Target, Restriction alleviation protein, Lar family: MKLPVCPDCGLPPEFHWKNYTFGSCSGSLKCPNEHYRVQHSYWAGGKNKARHALEQKWAEAVNKIEVKNG
Starting antibody, heavy then light variable domain, each chain numbered sequentially: VH: EVQLQQSGAELVKPGASVKLSCTSSGFTIDDLNIQWVKQRPEEGLEWIGRIFTESGDTKYDPKFQGKATITVDTSSNTAYLQLNSLTSEDTALYYCTRLDLIDGTIKNYWGQGTLVTVSA VL: DIQMTQSPASLSASVGETVTITCRASGNIGDDLSWFQQKQGKSPQLLVYSASTLADGVPSRFSGSGSGTQYSLKINSLQPEDFGTYYCQHNKEAPYTFGGGTKLEIK

Folding the sequences together gives this model.
């Protein structure tokens, strides 16, 4: 899936994944300059669904910014 | 106000099996961490295992492999613990406990416990 | 599998005192340690997770600390409702074993 770039810096967003206690996990999708960030928490084993959710959240966030400015 | 309601006390004979239930109020059981904990009379807590309800992934303490089976029925918001080949060592209070992820924060809920008594 | 050694096994203290309970892990569990309180005849309740994060609704007189293999639960200014049994549990990877417990009794 091709994600829209950061509306502020033009760079593509990057995934970051972190494991926490009890098998809880966090994923984020943010531009390298951290102008915008979306986040999604999940239990281990749900990474594919979490990736999809993050892609949708990022696309919605970028669209909301561009619609507001357009 | 999440509540976990566990099934009633069980009095069973050695060698039998039982299936304990734990019903959640308020939420669909889509992406939860349901765990089971054993506490023998006047003793500490022992972790039995857990299920992640979305993936169906289970893990057990090796002491309970083959003894315990954890399942969930999402249509009834109910998790189950099945205990096989019961012995007097299985006489205990069994708790279900639930972990939710809410914006990266863990919320934890406990059932009231189900007493299983194994008597010859 | 990682084993948790909890100390002391029992402790007597008066209302208003400060107490500390410790847990040691047999292997590195980073910050993946939780503390539970169990009052007589009641279900356990989560106090602390991720070594030092207070669970929602837990009074600030409770605090958790430690990392790696050594952890402490500190209770400042004990209240009557704090007496009971305290358990640590590691949550690094299954099995999530509990410590043996610490019974906190009124002096």
Every structure and binding effect described here was computed, not measured; the effects are plausible, but they remain predictions.

Design 1: heavy L32->N / light Y49->R

This pair of substitutions, tested on the starting antibody, was predicted to be neutral, so the starting antibody remained the best design so far. Heavy L32, in CDR-H1, only grazed target W43, and N32 did the same. Light Y49, a framework residue, had brushed target T21 and F22; R49 held no lasting contact. Light Q89 now lay against F22, and the light Y96 side chain hydrogen-bonded to the backbone of target G23. Neither original side chain contributed much contact, which may be why so little changed.

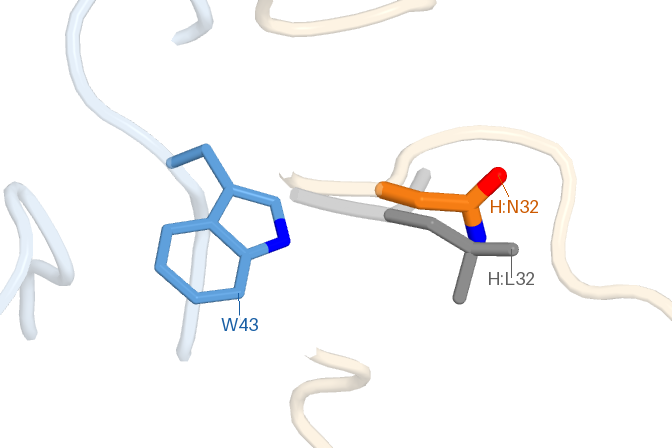
Heavy L32->N beside target W43, with the old side chain in gray, the new one in orange and the target in blue. Throughout, dashed lines are the polar contacts of just the one model drawn; a bond that most other predictions lack is treated as absent in the text.

Design 2: heavy L99->F / light L33->T

Together these substitutions were predicted to be deleterious, and neither was kept. Heavy L99, in CDR-H3, had rested against target F22 and W43. Light L33, in CDR-L1, had no steady target contact. The changed antibody gave no dependable modelled arrangement, so its new contacts cannot be read. One possible reason is that the larger, aromatic F99 fitted poorly where leucine had been, but the pair does not separate the two effects.

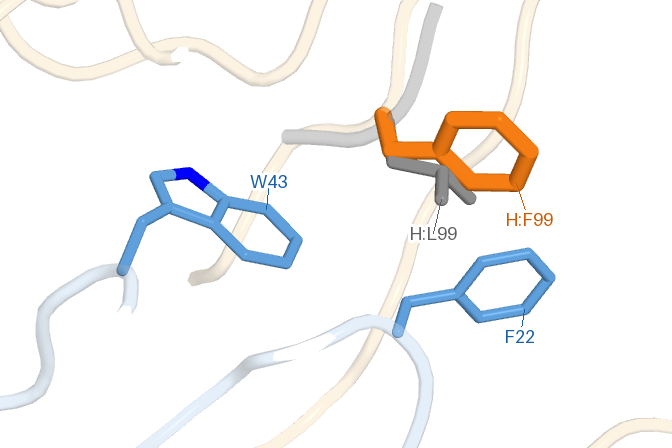
Heavy L99->F, drawn with target F22 and W43.

Design 3: heavy L99->F / heavy G104->S

Computed binding went down with this pair, and the starting antibody stayed the best design so far. L99 again gave up its place against target F22 and W43, this time alongside a change at G104, also in CDR-H3, whose backbone had hydrogen-bonded to target S41. Once more the model did not settle on a trustworthy pose. F99 was common to both unfavorable pairs, which casts some suspicion on it without proving its share.

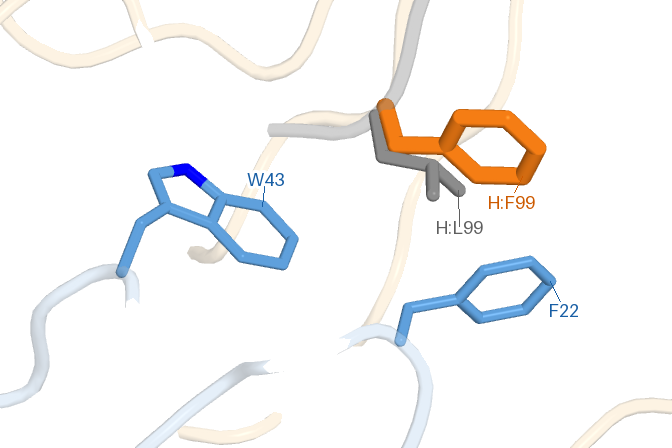
Heavy L99->F in the second pairing, with target F22 and W43.

Design 4: heavy N33->P / light Y49->F

The two substitutions were expected to reduce affinity and were not retained. Heavy N33, in CDR-H1, had used its side chain to hydrogen-bond to the backbone of target F22 while also touching W43. Proline has no side-chain group that can form such a bond, a likely part of the loss. Light F49 kept an aromatic ring but lacked tyrosine's hydroxyl. The modelled placement was too uncertain to show what either residue did.

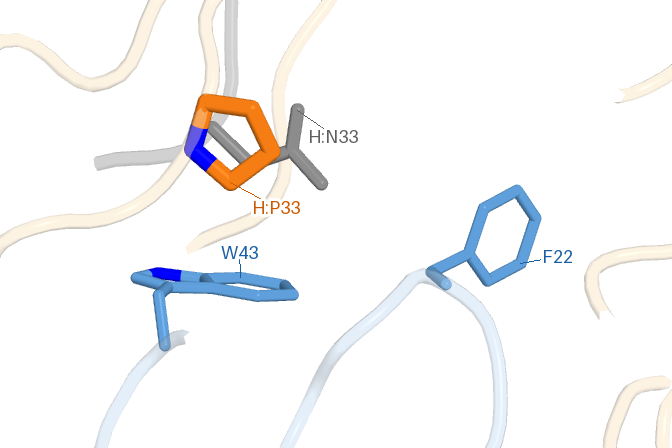
Heavy N33->P laid onto the earlier design's pose, with target F22 and W43.

Design 5: heavy I29->L / light Y49->I

This combination was predicted to boost binding, and both substitutions were carried forward. Heavy position 29, in CDR-H1, had no steady target contact before or after. Light I49 settled against target T21 and F22, which Y49 had merely brushed. Heavy I106 now contacted F22 and W43, and light Q89 contacted F22, while heavy F52 lost its contact with G23. The added nonpolar contact around F22 may explain the gain, though the contribution of L29 is unclear.

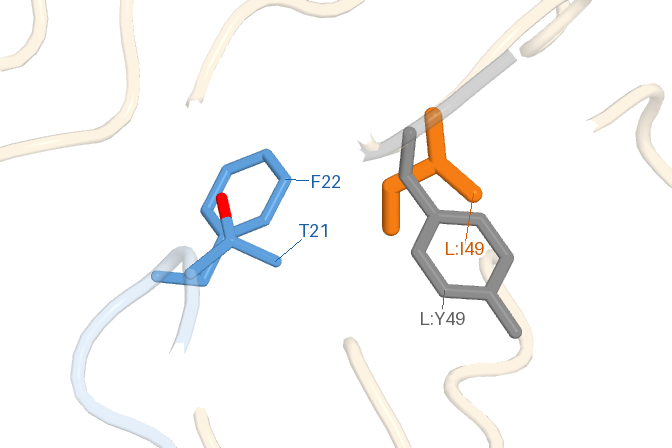
Light Y49->I, shown with target T21 and F22.

Design 6: heavy I106->A / light S50->V

Computed binding fell by a large margin, and the best design so far was unchanged. Heavy I106, in CDR-H3, had covered target F22 and W43; A106 reached neither steadily. Light V50, in CDR-L2, gained contact with target Y20 and T21, where S50 had only skimmed T21. Elsewhere, heavy N33 lost its hydrogen bond to the F22 backbone, and heavy L101 exchanged contacts with S24 and S41 for one with Y20. Alanine's small side chain probably left F22 poorly covered, and the new contacts did not make up for it.

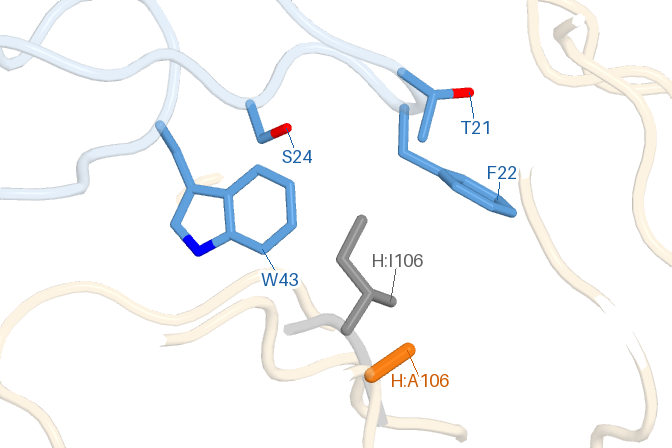
Heavy I106->A, with target T21, F22, S24 and W43 drawn.

Design 7: heavy N33->M / heavy L101->N

These substitutions were predicted to be beneficial as a pair, and both joined the best design so far. In CDR-H1, M33 replaced N33's hydrogen bond to the F22 backbone with nonpolar contact against target F22, and kept its hold on W43. In CDR-H3, L101 had lain over S24, S41, Y42 and W43; N101 kept S24 and W43, and its side chain hydrogen-bonded to the backbone of C25 and Y42. Heavy D103 gained hydrogen bonds to target S26 and Q39. Contacts from F52 to A44, G104 to S41 and I106 to F22 were lost. The gain may reflect a polar side chain meeting exposed backbone groups, but the two effects were not isolated.

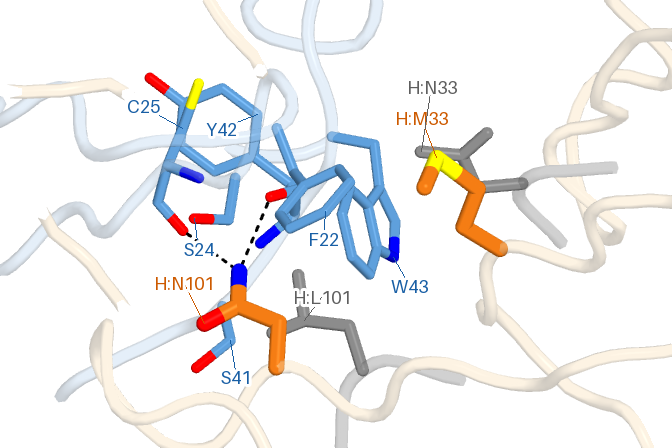
Heavy N33->M and L101->N, with target F22, S24, C25, S41, Y42 and W43.

Design 8: heavy I106->L / light I49->Y

The pair was expected to enhance affinity; L106 was adopted, and light position 49 returned to its original tyrosine. Heavy I106 had by then been left skimming target S24 and W43, whereas L106 lay firmly against F22. Light Y49 gave up I49's contact with F22 and only brushed T21, while light S34 gained contact with F22. Leucine has the same size and nonpolar character as isoleucine but a different shape, which may have suited F22 better here.

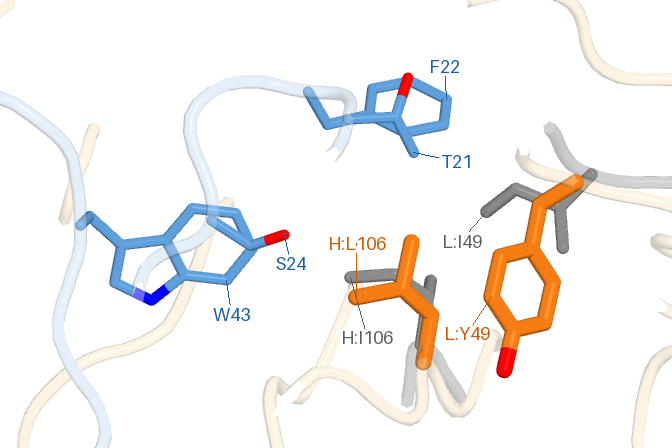
Heavy I106->L and light I49->Y near target T21, F22, S24 and W43.

Design 9: heavy D31->L / heavy D103->E

Predicted binding was diminished, and both aspartates stayed. In CDR-H1, L31 kept the backbone hydrogen bond to target W43 but lost the side-chain contact with it. In CDR-H3, E103 preserved the salt bridge with target R37, contact with Q39 and the backbone hydrogen bond to S41, and added one to Y20. It lost the hydrogen bonds to S26 and Q39. Glutamate has the same charge but is longer, so length may matter at 103.

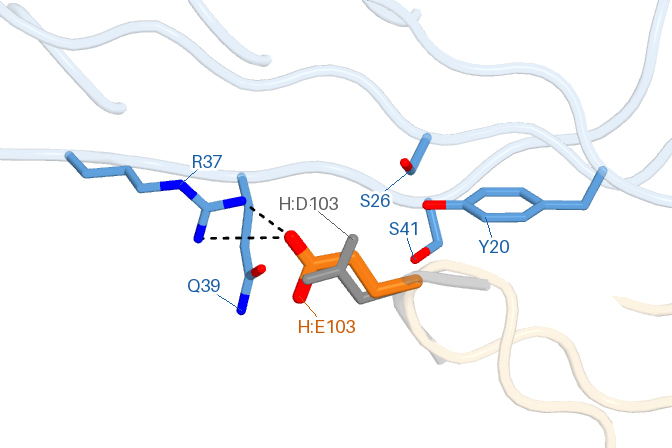
Heavy D103->E, with target Y20, S26, R37, Q39 and S41.

Design 10: heavy M33->L / heavy N101->S

This pair was predicted to be deleterious, leaving M33 and N101 in place. L33 kept the contacts with target F22 and W43. S101 still touched W43 and hydrogen-bonded to S24, but lost N101's links to the backbone of C25 and Y42. Heavy D103 also exchanged its hydrogen bond to Q39 for one to Y20. Serine's shorter side chain may have been unable to make both backbone links, which would fit the result.

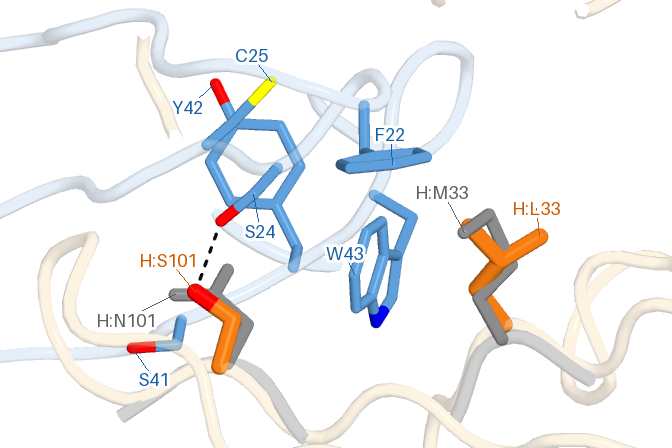
Heavy M33->L and N101->S, with target F22, S24, C25, S41, Y42 and W43.

Design 11: heavy G104->R / light Y96->R

Computed binding dropped sharply, and neither arginine was accepted. Heavy G104 now only grazed target Y20, while light Y96, in CDR-L3, lay against F22. No reliable pose emerged for the altered antibody. Two long, positively charged side chains had replaced a glycine and an aromatic residue, a plausible source of trouble that cannot be assigned to either position.

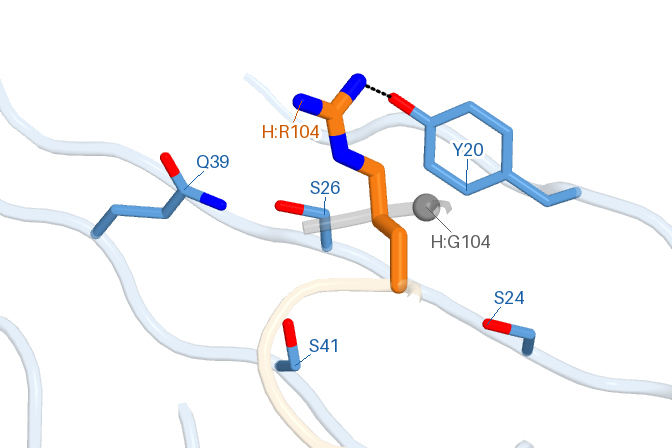
Heavy G104->R, with target Y20, S24, S26, Q39 and S41.

Design 12: heavy E54->D / heavy D103->N

The pair was expected to reduce affinity, so both original acids remained. In CDR-H2, D54 kept the salt bridge with target K49 but lost E54's closer side-chain contact. N103 retained its hydrogen bonds to S26 and Q39 and the backbone bond to S41, but the salt bridge with R37 disappeared. Asparagine carries no charge, which accounts for that lost bridge and perhaps some of the predicted loss.

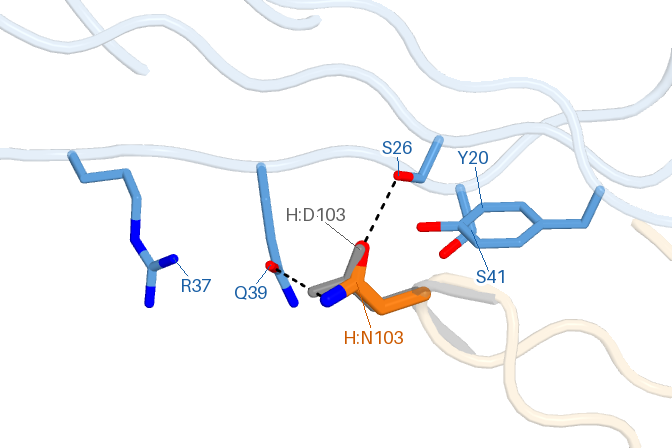
Heavy D103->N, with target Y20, S26, R37, Q39 and S41.

Design 13: heavy L106->T / light Q89->V

Together these were predicted to be strongly deleterious, and L106 and Q89 were kept. Both had contacted target F22, from CDR-H3 and CDR-L3 respectively. The model offered no firm placement for the replacements. Threonine is smaller and more polar than leucine, so weaker cover over F22 is a reasonable inference, though V89 may have contributed.

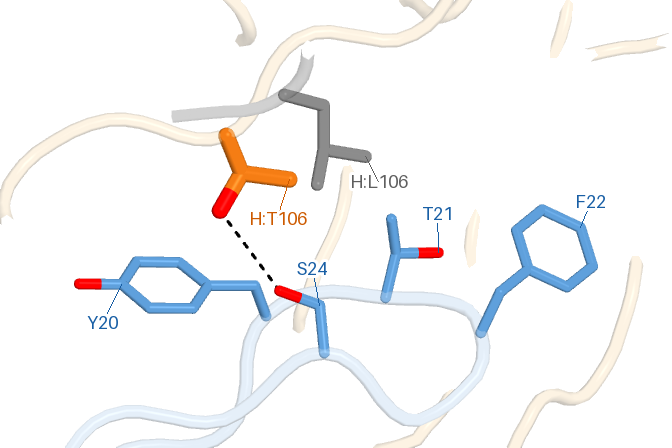
Heavy L106->T, with target Y20, T21, F22 and S24.

Design 14: heavy F52->Y / light D32->Y

Predicted binding went down, and the best design so far stood. In CDR-H2, Y52 kept F52's contacts with target W43 and A44 and added a side-chain hydrogen bond to the F22 backbone. In CDR-L1, Y32 touched Y20 and T21 but lost D32's hydrogen bond to T21, though light N91 gained one there. Overall, contacts were largely kept or replaced, so they do not explain the decline.

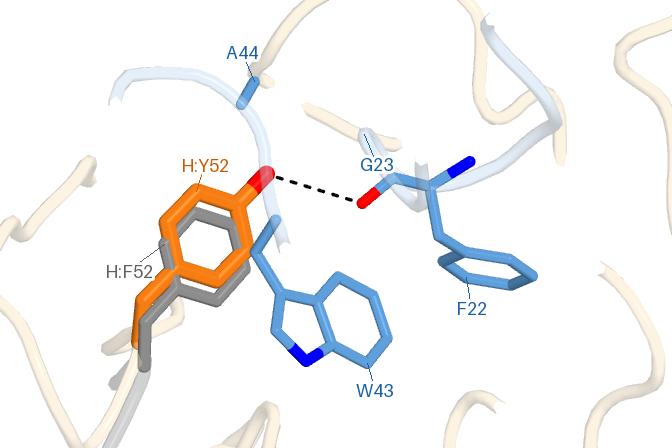
Heavy F52->Y, with target F22, G23, W43 and A44.

Design 15: heavy F52->M / heavy E54->D

This CDR-H2 pair was predicted to diminish binding greatly, and it was set aside. M52 still met target W43 but lost A44, while D54 only skimmed K49, without the salt bridge. Light Y49 gained contact with T21, and light S34 lost F22. The shorter acid may have reached K49 poorly, but the loss of the aromatic ring at 52 came at the same time.

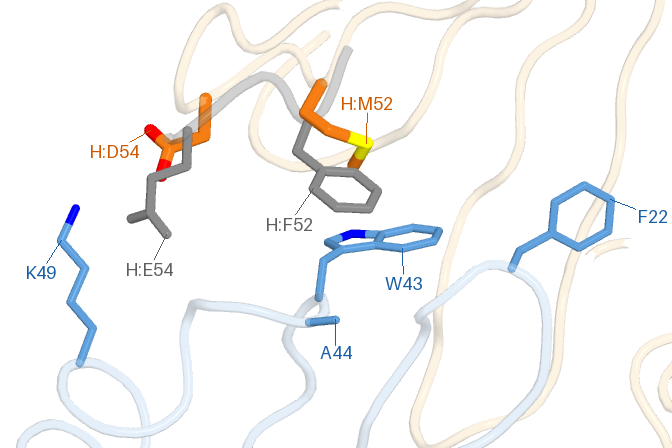
Heavy F52->M and E54->D, with target F22, W43, A44 and K49.

Design 16: heavy E54->K / heavy G104->S

Computed binding went down by a wide margin, and neither substitution was adopted. K54 merely brushed target K49, and the salt bridge was gone. S104 gained contact with Y20, but heavy D103 lost its hydrogen bonds to S26 and Q39 and its salt bridge with R37. Two positive charges repel, a likely problem at position 54; the separate effect of S104 is unknown.

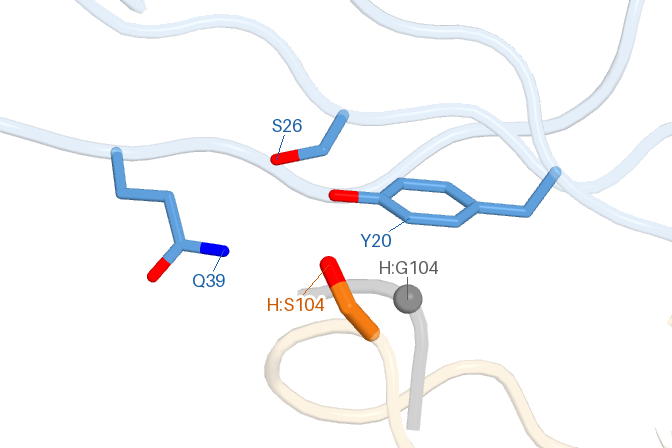
Heavy G104->S, with target Y20, S26 and Q39.

The final design

The best design overall was the one reached at Design 8, which carries heavy I29->L, N33->M, L101->N and I106->L, with the light chain as it began. Its predicted binding was far better than that of the starting antibody.

Final antibody, heavy then light variable domain: VH: EVQLQQSGAELVKPGASVKLSCTSSGFTLDDLMIQWVKQRPEEGLEWIGRIFTESGDTKYDPKFQGKATITVDTSSNTAYLQLNSLTSEDTALYYCTRLDNIDGTLKNYWGQGTLVTVSA VL: DIQMTQSPASLSASVGETVTITCRASGNIGDDLSWFQQKQGKSPQLLVYSASTLADGVPSRFSGSGSGTQYSLKINSLQPEDFGTYYCQHNKEAPYTFGGGTKLEIK

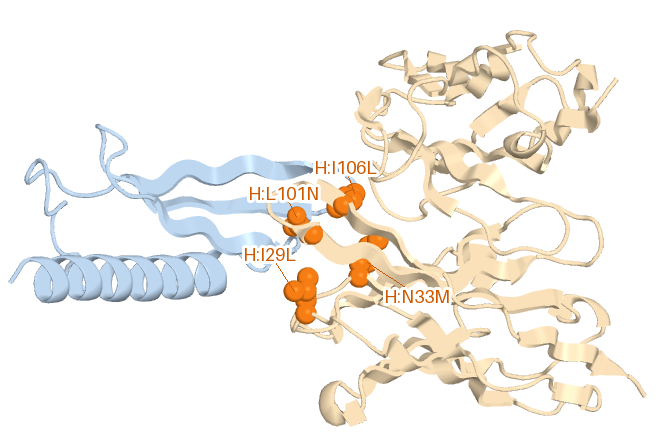
The whole final complex, with the target in pale blue, the antibody in pale orange and the side chains that differ from the start as orange spheres.

What this target wants from a binder

The predictions favor nonpolar cover over target F22 and W43. Heavy L99, M33 and L106 supply much of it. At 106, leucine did best in its setting, while alanine and threonine appeared in sharply weaker pairs. At 33, methionine was favored; leucine kept the same contacts in a weaker pair, so its own effect is open. Phenylalanine at 99 is best avoided, with some doubt because it was always tested with a partner. Heavy F52 also seems worth keeping, although the contacts do not show why tyrosine fared worse.

Around this nonpolar center, the predictions favor matched polar groups. Heavy N101 suits the backbone of C25 and Y42. Heavy D103 suits S26, R37 and Q39: glutamate kept the charge but lost hydrogen bonds, asparagine did the reverse, and both belonged to weaker pairs. Heavy E54 suits the positive charge of K49, where aspartate held on less well and lysine brought a like charge.

Heavy G104 is best left as glycine, since serine and arginine appeared only in weaker pairs. On the light chain, D32, Q89 and Y96 are sensible to retain, though their replacements were never tested alone. Light position 49 gave no consistent preference, so it offers little guidance.